The target was 7,8-dihydroneopterin aldolase from Mucilaginibacter.

Target sequence: MVKVALQGVKFFAYHGFYPEEQVLGNHFIIDVSVEFPQQHHYSDDEIAHTINYEQLYAMVDTEMCHTRKLLETVVQGIIDRVKVAYTFAEIIKVSITKQNPPLAGEVAASFIQITYHKPNDDLQ

Starting minibinder: SSRRERRREARRLEERIEHAERKLEAMERERARDDGGDDEDRRAAREQIRRARMLLRRLRRRLRALQQ

The two are predicted to dock like this:
Amino acid sequence: MVKVALQGVKFFAYHGFYPEEQVLGNHFIIDVSVEFPQQHHYSDDEIAHTINYEQLYAMVDTEMCHTRKLLETVVQGIIDRVKVAYTFAEIIKVSITKQNPPLAGEVAASFIQITYHKPNDDLQ
Amino acid sequence: SSRRERRREARRLEERIEHAERKLEAMERERARDDGGDDEDRRAAREQIRRARMLLRRLRRRLRALQQ
Repeated sequence: MVKVALQGVKFFAYHGFYPEEQVLGNHFIIDVSVEFPQQHHYSDDEIAHTINYEQLYAMVDTEMCHTRKLLETVVQGIIDRVKVAYTFAEIIKVSITKQNPPLAGEVAASFIQITYHKPNDDLQ
Repeated sequence: SSRRERRREARRLEERIEHAERKLEAMERERARDDGGDDEDRRAAREQIRRARMLLRRLRRRLRALQQ
């Protein structure tokens, strides 16, 4: 199994349930990882045998530009893009951290993560 | 609605207002320092601040109604 990941991707974006959040914006951190079977020996030094993390970043960036009420919707959108682009992926993990959420009390961040597991095609 | 429920809603509104006020003040400070960007960016920033101020006025009115 090979794992390719982007860790700590920082955005200022306008996701939020309350209307004032969607006008004022918040700081967010995205983490995304993709795990897939090793099909090649990497001594070949070929980029076509791995996931291009520049493309992975572009998928994240695209979804972060679509303002949503729910952070789960943002995370699901990223998973769906990665799943379509890399059909060989067996595990996709995406998390979003919203800094300084509008809650009573001092909360540094709120956190949502979704994990996708590729369905088995076994004839059982 | 009970008096206890009104107090909980008021506290939630106070937190939303305080949180929004801090962010709006930061945006207003950035606008006052200006002015990288072109005219379209500056106009968009002014519109954003105006919309935030309108939303804050609505929240403050709702809070006052709960405190009557």

All structures and binding effects here were evaluated by computation, and none was measured.

The first step, R to Y at position 16, greatly weakened the predicted association relative to the starting design. R16, in the binder's first helix, had rested against target Y18 and formed a salt bridge with target E20. With tyrosine there, the binder could not be placed reliably, plausibly because a neutral ring cannot replace the charge pairing. The starting design remained the template, meaning the best design so far, on which the next mutation was made.

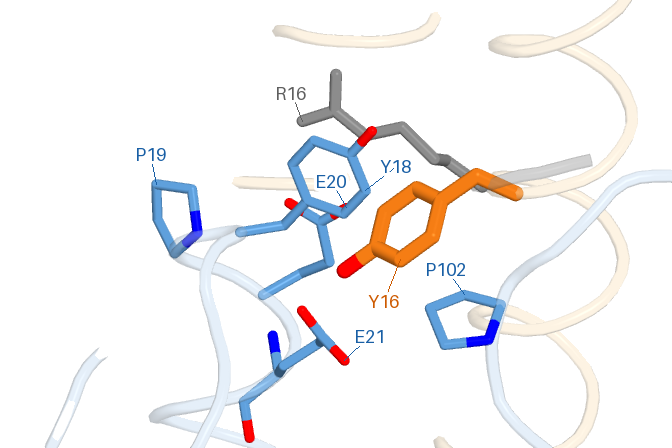
R to Y at position 16, overlaid on the earlier pose, with the old side chain in gray, the new one in orange, and target Y18, P19, E20, E21 and P102 in blue. Throughout, dashed lines are the polar contacts of just the one model drawn; the text counts only contacts that most of the models share.

When L to M at position 59 was introduced, modelled binding was weakened. This second-helix leucine had only grazed target E20. Methionine lay against target F12 and L24, and binder R58 gained a hydrogen bond to the backbone of target L103. These added contacts did not explain the loss.

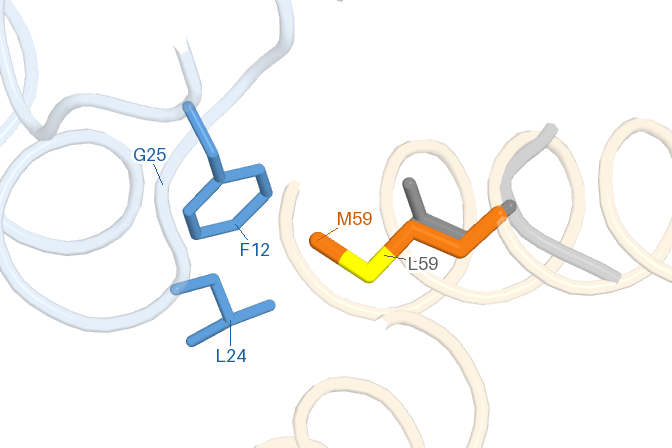
L to M at position 59, with the old binder overlaid on the new pose, near target F12, L24 and G25.

The prediction for A to H at position 52 was a large loss. A52, in the second helix, had sat against target L24, and the variant had no dependable binding arrangement. A bulky, polar ring probably fitted poorly where a methyl group had met a leucine.

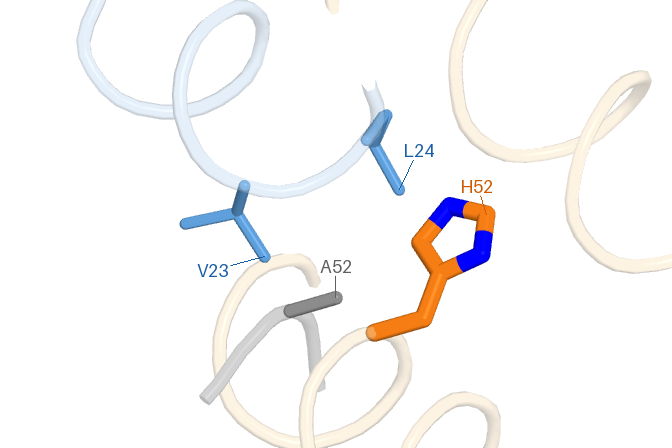
A to H at position 52, beside target V23 and L24.

A to M at position 52 was a computed regression from the template. Methionine reached target E20 and V23 as well as L24, but the binder shifted, bringing its E9 to target N100 and its R12 to target H27. Even a flexible, nonpolar side chain seemed too large to preserve the original fit.

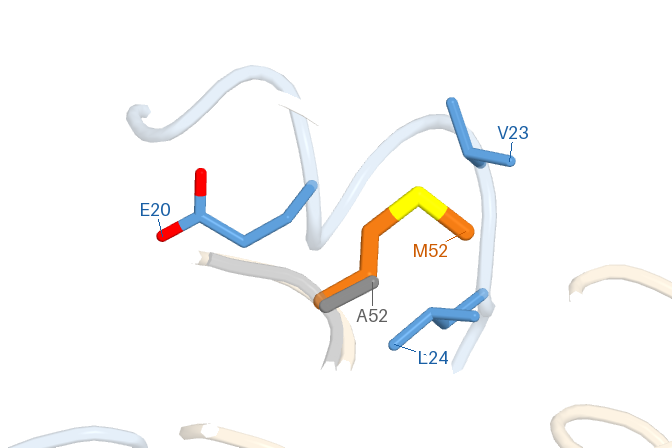
A to M at position 52, with the old binder overlaid on the new pose, near target E20, V23 and L24.

Relative to the template, M to A at position 27 strengthened the predicted association. The first-helix methionine had leaned on target L24, whereas alanine made no lasting target contact, and the binder changed position. Removing bulk may have let the helices settle more favorably, although the contacts alone did not establish that. This variant became the template.

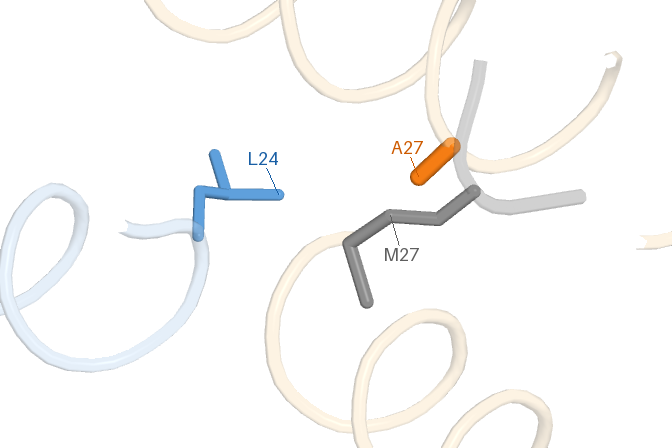
M to A at position 27, near target L24.

With Q to E at position 48, predicted binding was much weaker. In the template, this second-helix glutamine had touched target V23 and hydrogen-bonded to the backbone of target V23 and L24. The glutamate variant found no convincing placement. Glutamate has nearly the same shape, but it is charged and lacks the amide's hydrogen-bond donor, so losing those backbone bonds was a likely cause.

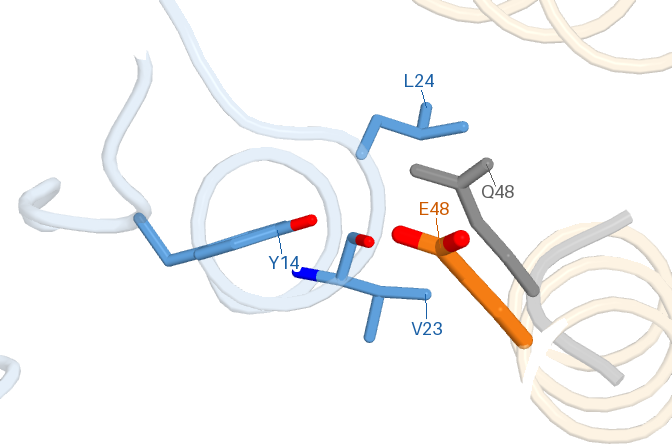
Q to E at position 48, with target Y14, V23 and L24.

For R to G at position 16, the computed result was a large loss. Glycine removed the side chain that had met target Y18 and paired with target E20, and the binder's position became uncertain. Glycine also tends to destabilize helices, which may have added to the cost.

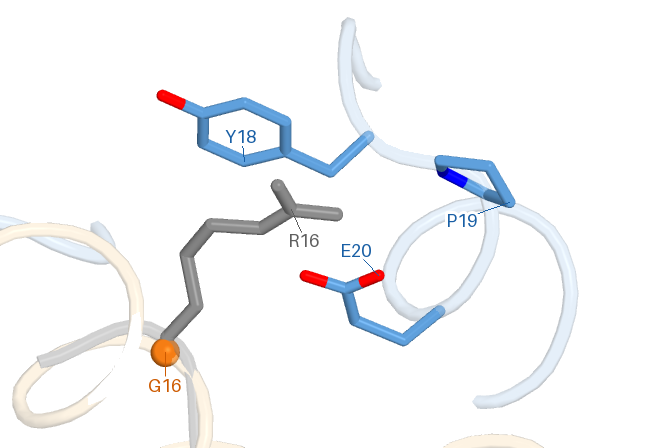
R to G at position 16, overlaid on the earlier pose, with target Y18, P19 and E20.

R to H at position 16 was a steep predicted regression, again without a reliable complex. Histidine is shorter than arginine and mostly neutral. Taken with tyrosine and glycine, it suggested that the site needed arginine's reach and positive charge to engage target Y18 and E20 together.

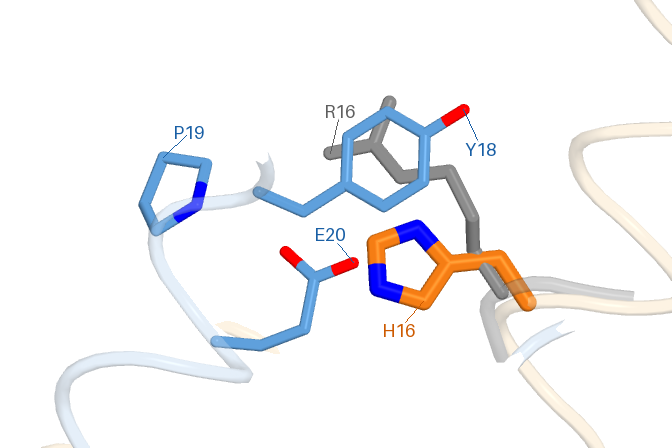
R to H at position 16, overlaid on the earlier pose, with target Y18, P19 and E20.

Compared with the template, L to F at binder position 24 weakened the modelled association. Both the old and new side chains at this first-helix site only brushed the target's own L24. The ring added no real packing, and the contacts did not show why it did worse.

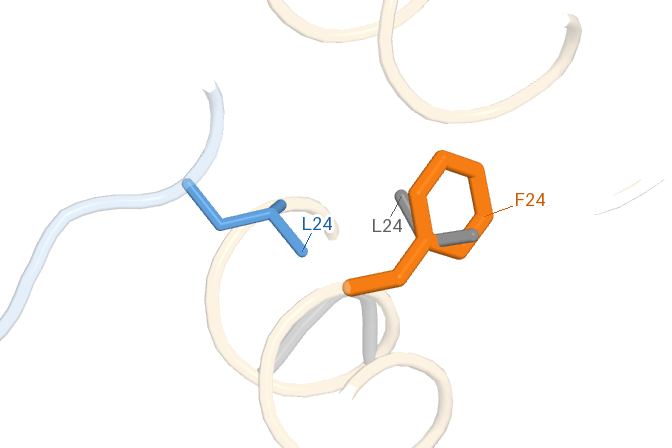
L to F at binder position 24, near the target's L24.

When H to W at position 19 was introduced, predicted binding improved. The first-helix histidine had hydrogen-bonded to the backbone of target N100 and rested on target P101 and P102. Tryptophan kept these interactions and also packed against target E20, E21, L24 and N100. Its larger ring system still offers an NH donor, and it probably helped by spanning the gap between the target's helix and its proline-containing loop.

Elsewhere, binder R16 gained packing with target E20, and binder R22 gained a hydrogen bond to target N100. Binder A20 lost contact with target E20, while binder Q48 traded its target V23 contacts for packing against target L24. W19 joined A27 in the template.

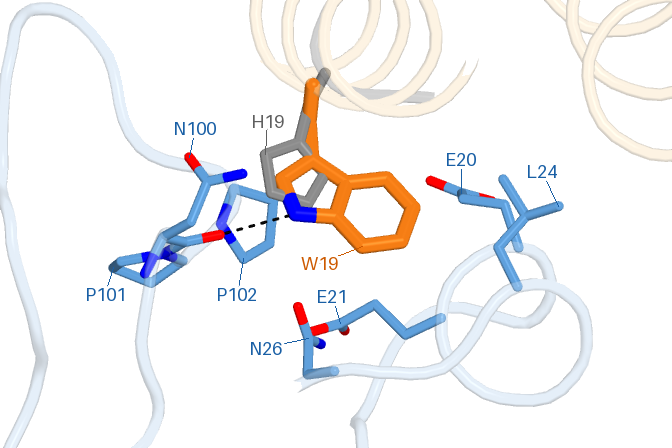
H to W at position 19, among target E20, E21, L24, N26, N100, P101 and P102.

The prediction for L to Y at position 59 was a loss. In this template, L59 lay against target E20. Tyrosine kept that contact and added a hydrogen bond to it, but binder A52 and L55 came away from target L24, and binder R22 lost its bond to target N100. The new hydrogen bond apparently did not repay those losses.

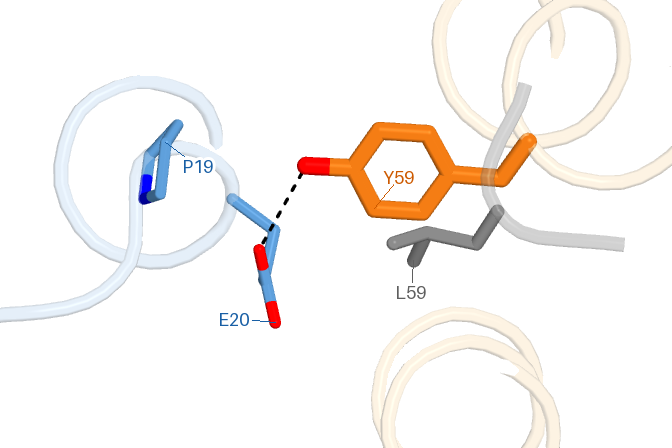
L to Y at position 59, with target P19 and E20.

E to L at position 15 gave essentially no computed change from the template and was not kept. The first-helix glutamate had touched target L103 and A104, while leucine touched only L103. A better chemical match to this nonpolar loop may have been offset by a poorer fit.

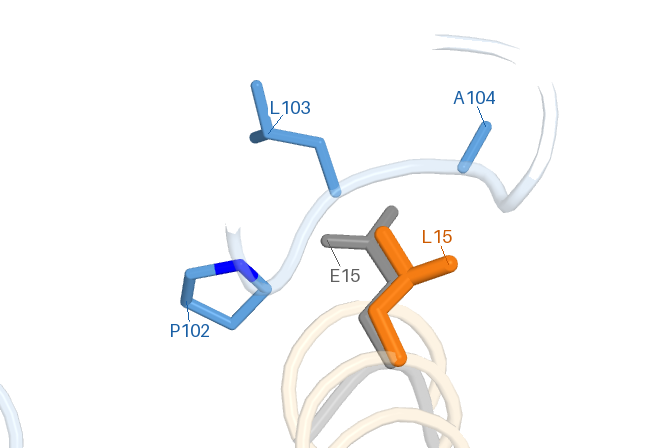
E to L at position 15, with target P102, L103 and A104.

Relative to the template, L to F at position 59 greatly weakened the predicted association. Both residues rested against target E20, so the contacts left the drop unexplained. Methionine, tyrosine and phenylalanine had each done worse than leucine, suggesting that its compact, branched shape mattered.

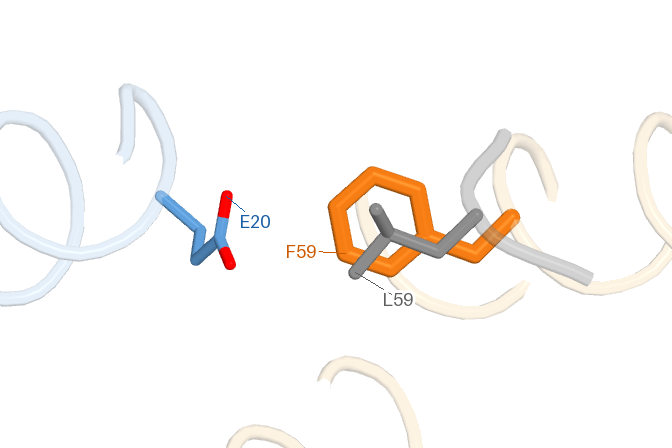
L to F at position 59, beside target E20.

Introducing E to A at position 15 improved modelled binding. Alanine kept contact with both target L103 and A104. Binder A20 and L55 picked up packing with target E20 and P19, respectively, and binder Q48 moved its hydrogen bond from the backbone of target L24 to that of V23. Hydrogen bonds from binder R22 to target N100 and from binder K23 to the backbone of target G25 were lost.

Leucine had also removed the charge, without benefit, so alanine's small size or strong helix preference was the likelier explanation. A15 was carried into the template.

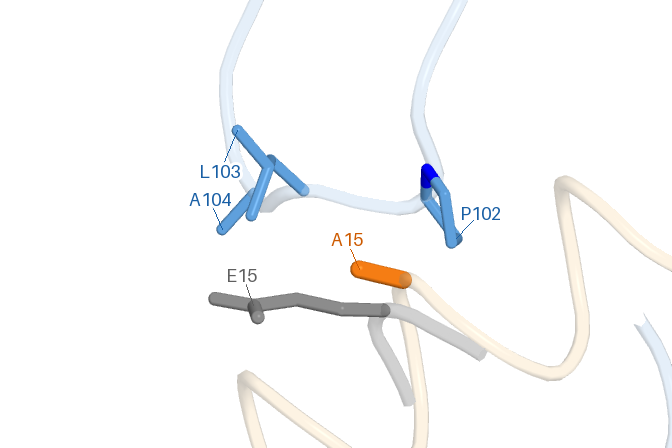
E to A at position 15, with target P102, L103 and A104.

For R to Q at position 29, the prediction was no appreciable change. Neither residue at this first-helix site made a persistent target contact, which was consistent with the neutral result. The template kept R29.

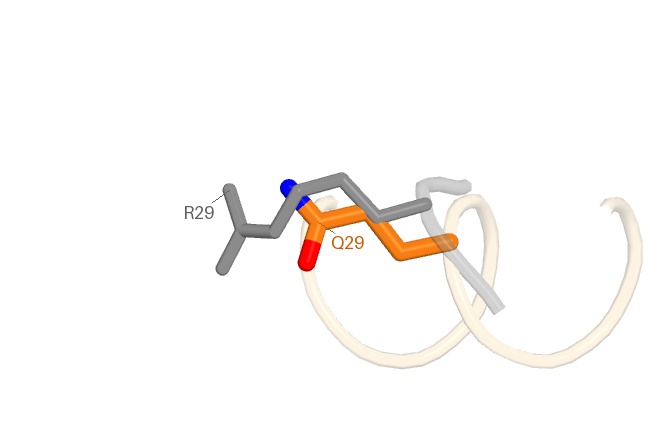
R to Q at position 29, with no target residue close enough to be drawn.

A to V at position 52 was a predicted regression from the template. Valine touched target V23 as well as L24, but binder L55 lost its own contact with V23. As with histidine and methionine, the extra bulk probably disturbed a close approach, and valine is also less comfortable in a helix than alanine.

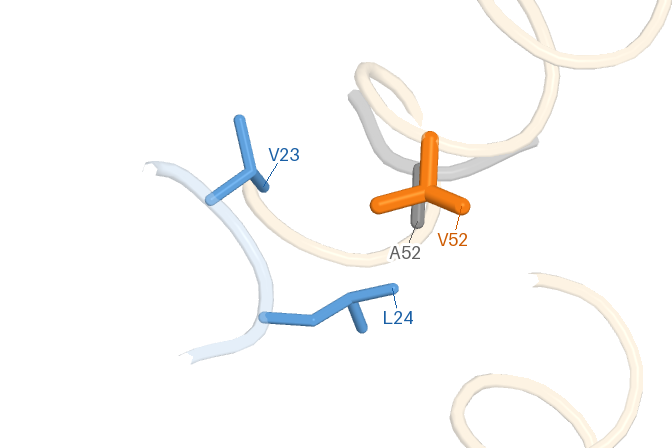
A to V at position 52, beside target V23 and L24.

The best design overall combined M to A at position 27, H to W at position 19 and E to A at position 15. Its predicted binding was far better than that of the starting design, and its interface was modelled with confidence.

Final sequence: SSRRERRREARRLEARIEWAERKLEAAERERARDDGGDDEDRRAAREQIRRARMLLRRLRRRLRALQQ

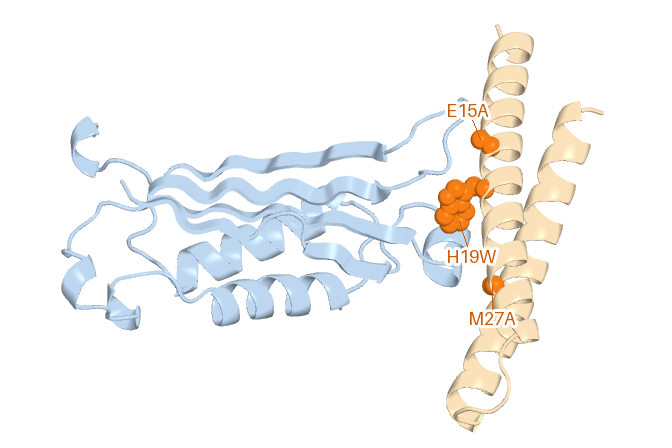
The whole final complex, with the target in pale blue, the binder in pale orange and the mutated side chains A15, W19 and A27 as orange spheres.

Taken together, the predictions favored a binder that covered the target's Y18 to L24 stretch while reaching its N100 to A104 loop. On the binder's first helix, that meant arginine at 16 to pair with target E20, and tryptophan at 19 to bridge both patches and hydrogen-bond to the backbone of target N100. Alanine was preferred at 15 and 27, with binder A20 and K23 supplying further packing. On the second helix, the predictions favored glutamine's neutral amide at 48 for the target backbone, alanine at 52 against target L24, and leucine at 59, while binder R51 and L55 covered target V23.

The predictions argued against replacing binder R16, putting a negative charge at 48, enlarging 52, placing phenylalanine at 24, or using methionine or an aromatic ring at 59. Among the mutations tried, extra bulk paid off only at binder position 19, and added contacts at 52 and 59 came with weaker predicted binding.